Reshaping a minibinder against a MarR family regulator from Aliikangiella

The surface covered by the starting binder is the exposed side of one target helix, together with the end of another helix and its adjoining loop. It offers leucine, alanine and phenylalanine side chains bordered by polar groups. The target is a MarR family transcriptional regulator from Aliikangiella, and the binder is a helical protein of 70 residues. Every structure and outcome described here is computed, and none rests on a binding measurement.

Target sequence: MSIETKLLRLNRYLNMTAQNAEISAARFDVLRIIQEKNPVTLRQLCDIQGVSMPTMSKLVDELQKDNLVIRAQSKDDGRQRWIVPTQKGLQIFAEAALASKEKWEKKLGDLSKEQQQTLLESLDLLLERLSTS

Starting binder sequence: MEEEIEEIVKEFLEFFEYAVEKYPEFEEFGEFFRKTFEFMIKNGASPEELRKFIEQLKEFFEFFEKLLEQ

Predicted starting complex, target first:
């Protein structure tokens, strides 16, 4: 079985497991980026996610309507707004992230430290090769 | 005021260290609070604002503990 075929099967598995009853994969990713890149603008979110401005703006509006984020105005440019998580947004993200981590622990937790390290090194190599243009 | 702020900074750091020592997973989820706290100090936040922010960190930690204890 080729690396390409293995990657296609892995992608299918990840898409199937991304179906989360608590939040959608798209919402989870935006909340994760906001927490990691704090502070972040809508344009930066678009660039990171590879999504159009109208599409990202609609998603952020939905998150704001659910009180998961707020838009804060930048003092340097009155037209730019920071996207900042609320306390509820941080809690929803933490809950979803911990559930995901627990699911992966069930799949991978009985691997030896050597097996986990080999897997990490292989994934790092692949990600490095895929990120070069 | 500088002495009061130094006391508040010590309280924040001690709580954050305690939280991460008790639950290493908290370091990742608490990083937002660490970065925001540093930003608030650099931009002249009052002792009252800083204390309220520490309360927010503690409330989040209590939520976090409940998730791990389930």
């Amino acid at each position: 079985m080729s690396i390409e075929t293995k990657l296609l099967r892995l992608n299918r598995y990840l898409n199937m497991t991304a179906q989360n009853a608590e939040i959608s994969a798209a919402r989870f990713d935006v909340l994760r980026i906001i927490q990691e890149k704090n502070p972040v603008t809508l344009r930066q979110l678009c660039d990171i996610q590879g999504v159009s401005m109208p599409t990202m703006s609609k998603l952020v509006d939905e998150l704001q309507k659910d009180n998961l984020v707020i838009r804060a105005q930048s003092k340097d440019d009155g037209r730019q707004r920071w996207i900042v998580p609320t306390q509820k947004g941080l809690q929803i993200f933490a809950e979803a992230a911990l559930a995901s981590k627990e699911k992966w622990e069930k799949k991978l937790g009985d691997l030896s430290k050597e097996q986990q390290q080999t897997l990490l090194e292989s994934l790092d190599l692949l990600l490095e090769r895929l990120s070069t243009s | 005021m500088e002495e009061e702020i130094e006391e508040i900074v010590k309280e924040f750091l001690e709580f954050f260290e305690y939280a991460v020592e008790k639950y290493p997973e908290f370091e990742e989820f608490g990083e937002f609070f660490r970065k925001t706290f540093e930003f608030m100090i650099k931009n002249g936040a009052s002792p009252e604002e800083l204390r309220k922010f520490i309360e927010q960190l503690k409330e989040f930690f209590e939520f976090f503990e409940k998730l791990l204890e389930q």

From the binder's second helix, F29, F32 and F33 reach a target patch that includes P85, L90, F93 and A94. From its third helix, F60, F63, F64, L67 and L68 lie along the target between L90 and L98. Each variant is made from the current lead, initially this starting design, and compared with it.

The pair F32H and K35N, in the second helix, leaves the ranking about level. Histidine keeps the phenylalanine's contacts with target P85 and L90 while trading N38 for Q35, and asparagine preserves the lysine's hydrogen bond to the backbone of target E36. Binder E28 also gains a salt bridge with target K101, but there is no net benefit and the pair is not retained.

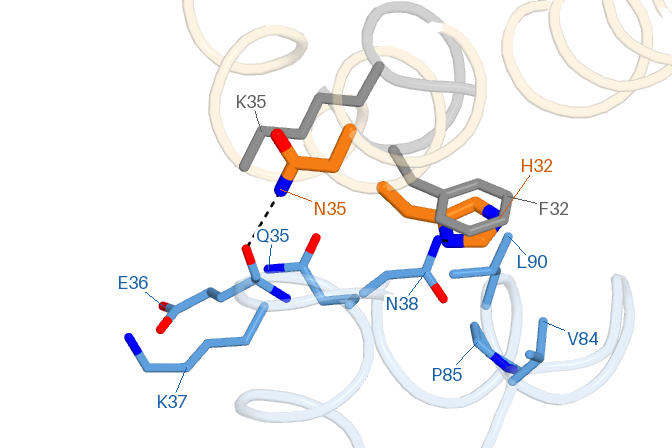
F32H and K35N, with old side chains in gray, new ones in orange, and target residues including Q35, E36, N38, P85 and L90 in blue. Each close-up shows one of several predicted models, with close polar atoms joined by dashes; the text counts only contacts that most of the models share.

F63T, in the third helix, is expected to give a much weaker binder. The original ring rests against target Q91, and with threonine the model finds no reliable placement for the binder. A short, branched side chain probably cannot cover the glutamine as a broad ring does.

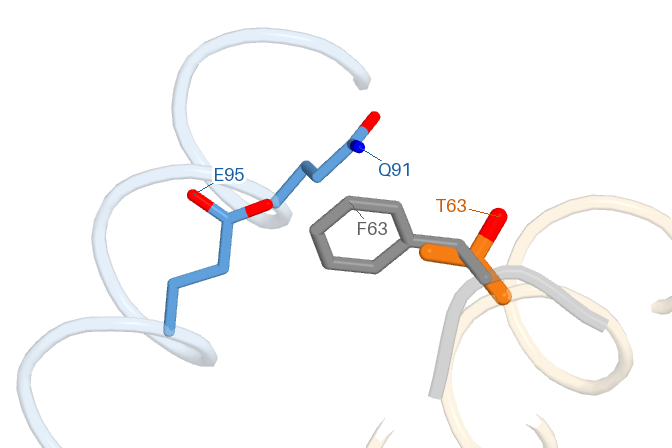
F63T beside target Q91 and E95.

Together, E25R, F32D and F33I are computed to be strongly unfavorable. In the current lead, E25 only grazes target K101, while both phenylalanines press on target L90. The variant has no dependable bound structure. A carboxylate beside that leucine may be costly, although the three effects cannot be separated.

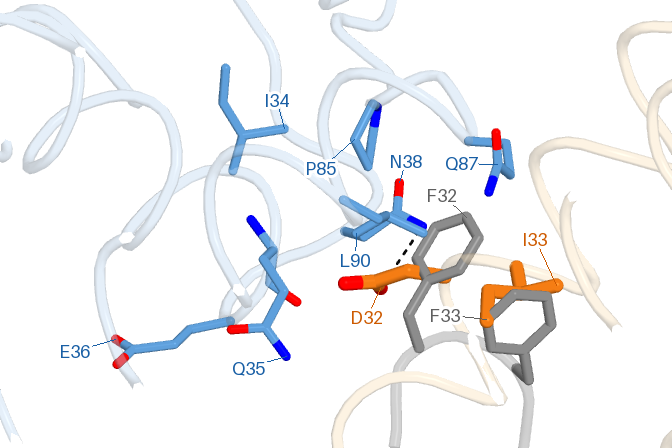
F32D and F33I near target N38, P85 and L90.

The variant carrying F29Y and F60W ranks far lower. Binder F29 normally covers target F93, A94, A97 and L98, and binder F60 meets target L90, Q91 and A94. Both replacements add bulk around the same alanine, so crowding is plausible, but the docking becomes uncertain and neither can be singled out.

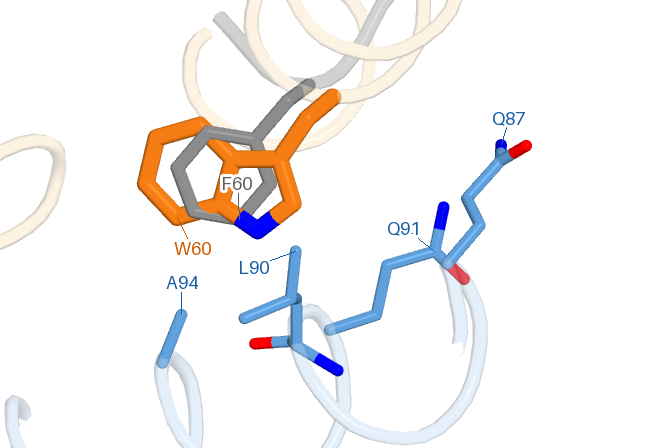
F60W among target Q87, L90, Q91 and A94.

With F63H, the design is less likely to bind, by the model. No trustworthy arrangement emerges to replace the phenylalanine's packing on target Q91. The penalty is smaller than with threonine, which suggests that a flat ring is a partial substitute even when it is smaller and more polar.

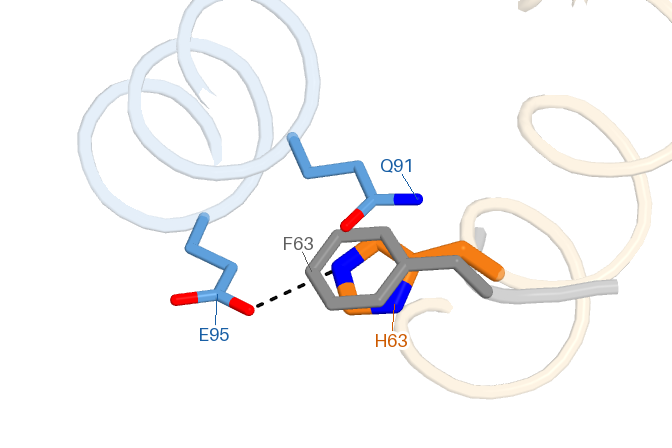
F63H next to target Q91 and E95.

E59P is expected to hurt. The glutamate makes only a glancing contact with target Q87, yet the variant cannot be placed with confidence. Proline lacks the amide hydrogen needed within a helix, so the likelier cause is distortion of the third helix immediately before binder F60.

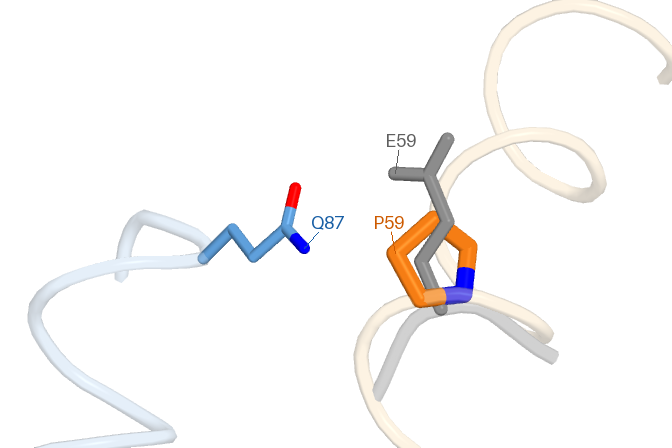
E59P opposite target Q87.

Combining F29M, F63Y and L67F makes binding far less likely in the model. The original residues span the target helix, with F29 on target F93 and its neighbors, F63 on target Q91, and L67 on target A94, E95 and L98. No convincing complex results, which suggests that keeping these side chains large and mostly nonpolar is insufficient when their shapes change.

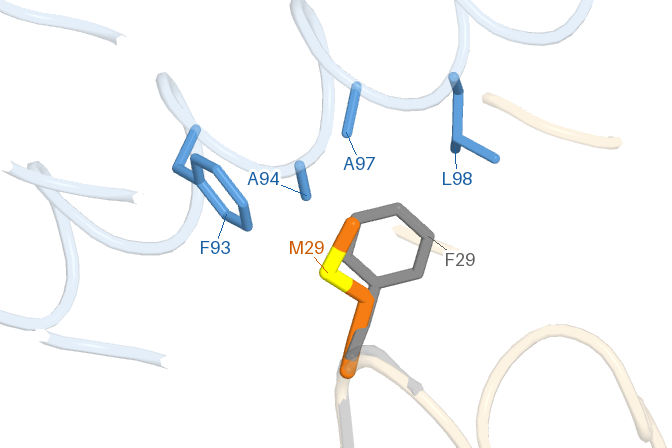
F29M against target F93, A94, A97 and L98.

A variant with F29Y, F33W and F64V is expected to be a much weaker binder. It enlarges the rings facing target F93 and L90 and shortens the side chain that reaches target L98. Crowding or lost packing could each contribute, but its bound geometry is too uncertain to assign a cause.

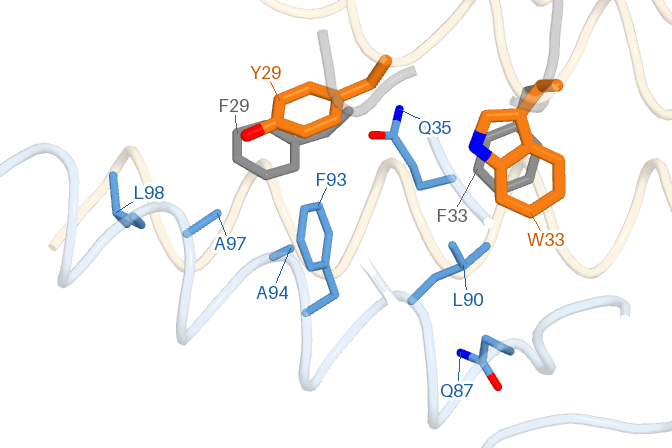
F29Y and F33W with target L90, F93, A94 and nearby residues.

The set F29N, F32W and L67R ranks far below the current lead. Binder F29 and L67 both cover target A94 and L98, where an amide and a charged group seem poor substitutes, and tryptophan adds bulk by target P85 and L90. The model settles on no clear binding mode.

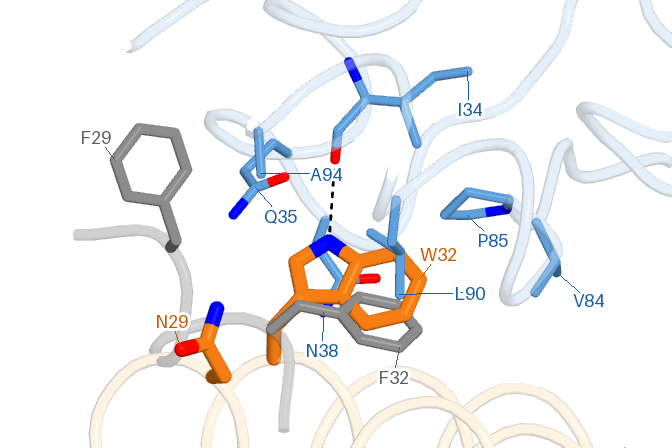
F32W and F29N near target N38, P85, L90 and A94.

K35R, in the second helix, is computed to be favorable. Lysine donates a hydrogen bond to the backbone of target E36, whereas arginine lies against target N38 and bonds to both its backbone and its side chain. The backbone of binder F29 also gains a bond to target Q35. Arginine's flat guanidinium group, with several donors, appears well matched to this loop, and the variant becomes the current lead.

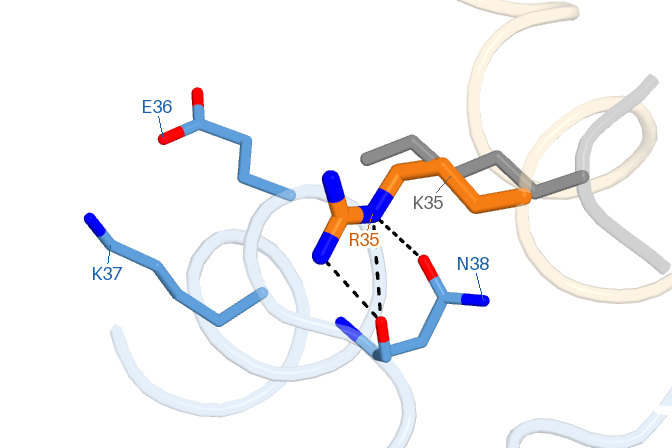
K35R beside target E36, K37 and N38.

On this background, F32N is expected to hurt considerably. The phenylalanine sits among target Q35, N38, P85 and L90, and the asparagine variant has no credible docked position. Asparagine presumably gives up the ring's packing without forming suitable bonds in return.

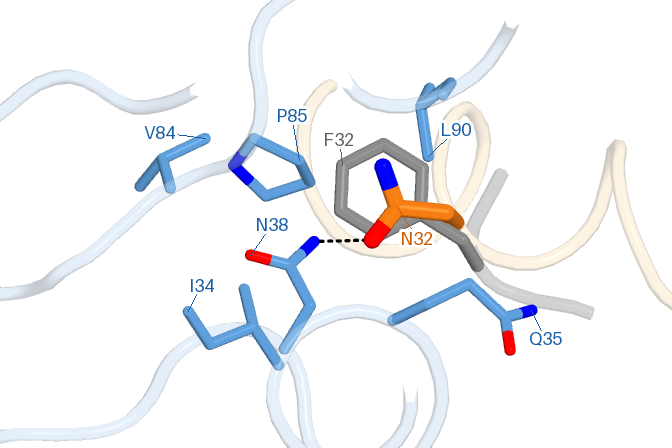
F32N among target Q35, N38, P85 and L90.

The combination of E28Q, F32S and E38K is expected to be a stronger binder. Serine still touches target Q35 and L90, and now hydrogen bonds to the Q35 backbone and, through both its side chain and its backbone, to target N38. Binder Q28 only brushes the target, and binder position 38 makes no lasting contact before or after. Elsewhere, binder R35 adds bonds to the backbone of target Q35 and E36, and binder F39 reaches target A72, while binder F29 loses its contacts with target Q35, A97 and L98.

A small hydroxyl side chain may let the second helix settle against the loop in a way that asparagine does not, although serine's contribution is not isolated. All three mutations join K35R in the current lead.

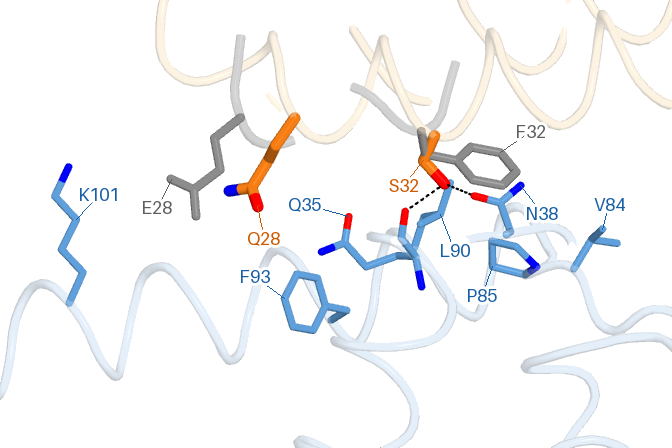
F32S and E28Q with target Q35, N38, L90 and F93.

Introducing Q28F, L67V and L68K is computed to be highly unfavorable. The new phenylalanine packs against target F93, but valine keeps only target L98 from the leucine's contacts, abandoning A94 and E95, and lysine loses the hold of binder L68 on target L98. Binder S32 and R35 also lose hydrogen bonds. These losses apparently outweigh the added packing, which includes binder F29 returning to target A97 and L98.

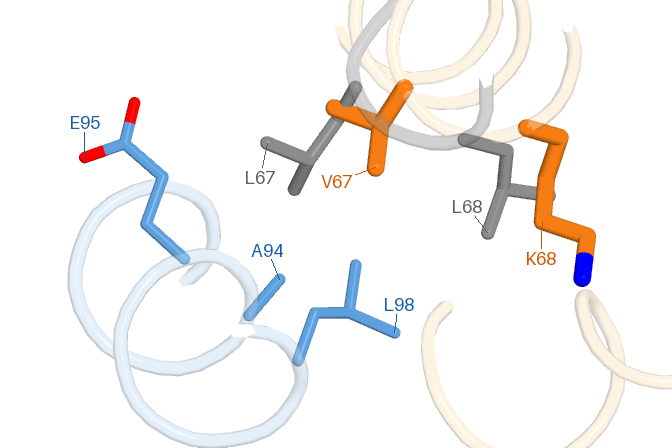
L67V and L68K facing target A94, E95 and L98.

F60Q with L68P is much less likely to bind, by the model. The first removes a ring from target L90 and Q91, and the second replaces a leucine on target L98 with a residue that disrupts helices. Either could undermine the third helix, and the resulting complex is poorly defined.

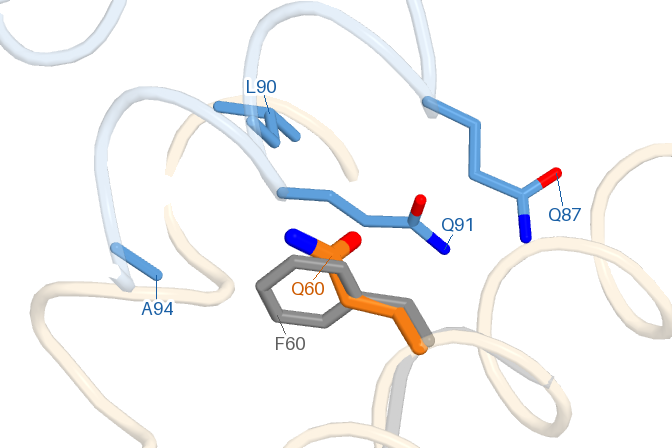
F60Q, superimposed on the earlier design's pose, near target Q87, L90, Q91 and A94.

The double mutation E59N and F63S ranks much lower. Position 59 stays in marginal contact with target Q87, while serine scarcely reaches target Q91, which the phenylalanine covered. Binder L67 slips off target A94 and some bonds to target N38 disappear, despite new packing by binder F33 and F64. The result agrees with the single mutations at position 63.

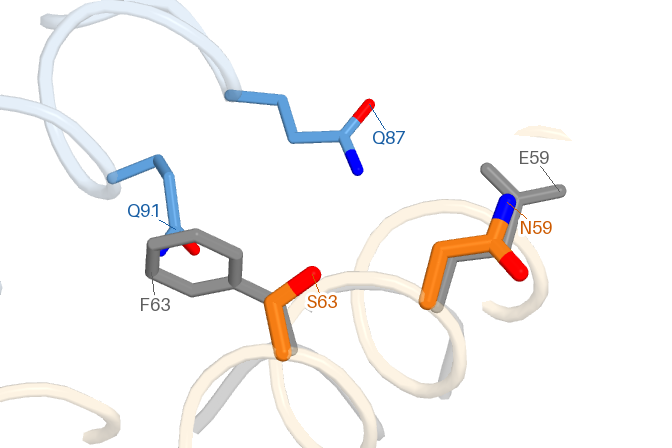
F63S and E59N beside target Q87 and Q91.

R35L is expected to yield a far weaker binder. Leucine still lies against target N38, but cannot reproduce arginine's hydrogen bonds to that side chain or to the backbone of target Q35, E36 and N38. Binder S32 also loses its bond to target Q35. This site therefore seems to need hydrogen bond donors more than nonpolar bulk.

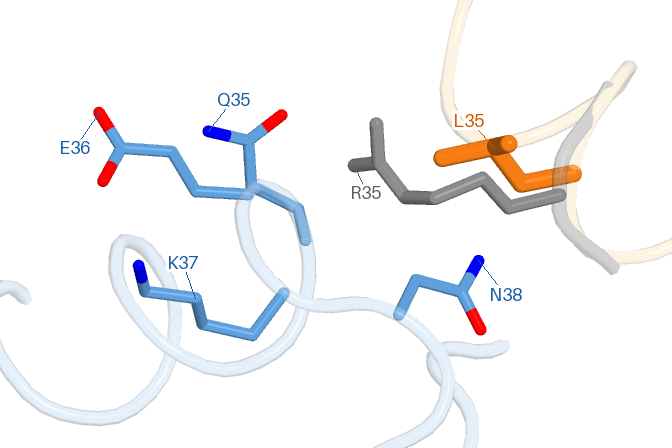
R35L alongside target Q35, E36, K37 and N38.

Jointly, F39D, N43K and Q56F are expected to hurt severely. In the current lead, F39 nestles among target P39, A72, S74 and W82, N43 bonds to the backbone of target K75, and Q56 leans on target Q87. The variant cannot be reliably positioned. Placing a charge in the largely nonpolar site of binder F39 is a plausible cause, though the other mutations may contribute.

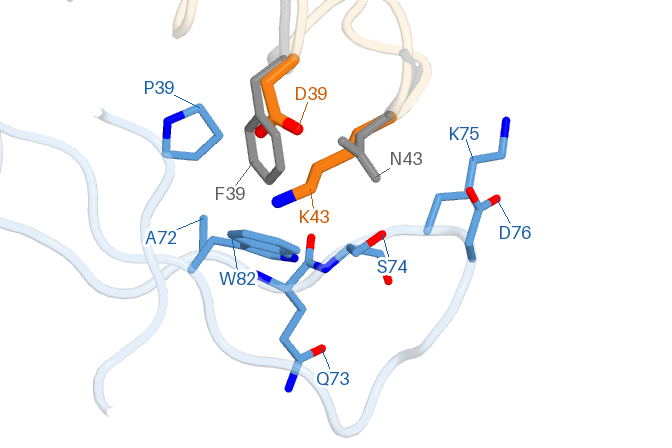
F39D and N43K, superimposed on the earlier design's pose, near target P39, A72, S74, K75 and W82.

A19G with F29Y ranks higher and becomes the current lead. Position 19, in the first helix, has no persistent target contact as either residue, and tyrosine covers target F93 and A94 just as phenylalanine did. Binder T36 gains packing on target V84, and binder F64 on target A94, hinting at a subtle reseating. The contacts at the mutated sites do not explain the gain. Tyrosine's earlier appearances involved other partners and another background, which may account for their different outcome.

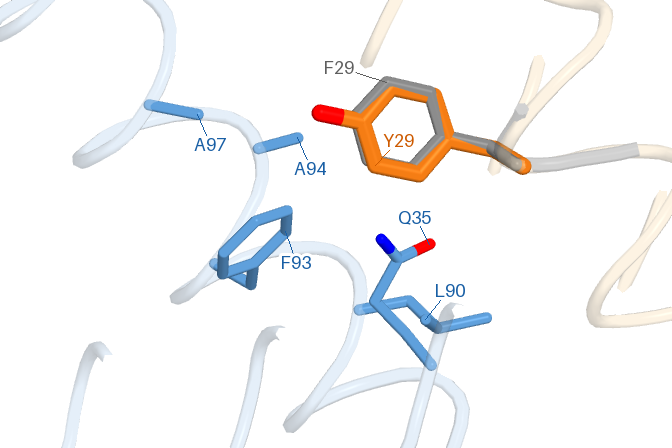
F29Y against target F93 and A94, with Q35, L90 and A97 nearby.

This variant is the best design overall and ranks far above the start, with a confidently predicted interface. It carries A19G, E28Q, F29Y, F32S, K35R and E38K.

Final binder sequence: MEEEIEEIVKEFLEFFEYGVEKYPEFEQYGESFRRTFKFMIKNGASPEELRKFIEQLKEFFEFFEKLLEQ

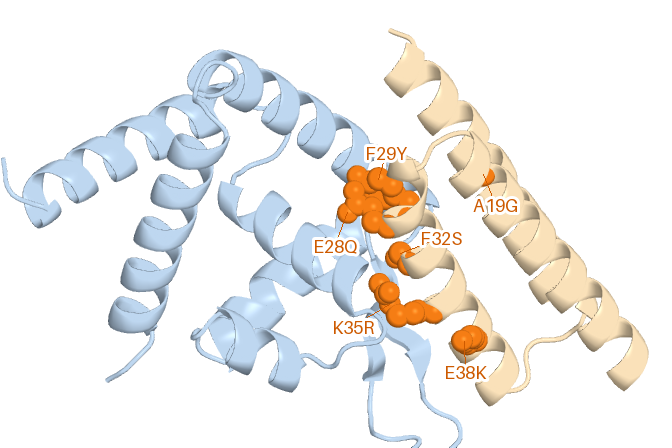
The whole final complex, with the target in pale blue, the binder in pale orange, and side chains that differ from the start as orange spheres.

The predictions favor a binder that meets the target helix from L90 to L98 with well-fitted, mostly nonpolar side chains: phenylalanine or tyrosine at binder position 29, phenylalanines at 33, 60, 63 and 64, and leucine at 67. Of these, F63 has the most direct support, since the others change only in combinations. Against target Q35 to N38, they favor hydrogen bonding, supplied by arginine at binder position 35 and, in the best design, by S32 and T36. Binder F39 and N43 extend the interface over the target's strands and adjoining loop, while binder Q56 and E59 bond to target Q87.

The same predictions argue against shrinking F63, replacing R35 with a nonpolar residue, or placing proline in the third helix. Polarity alone is not enough at position 32, where asparagine is strongly disfavored. Combinations that put charges or tryptophans into the existing nonpolar contacts also rank consistently lower and are best avoided.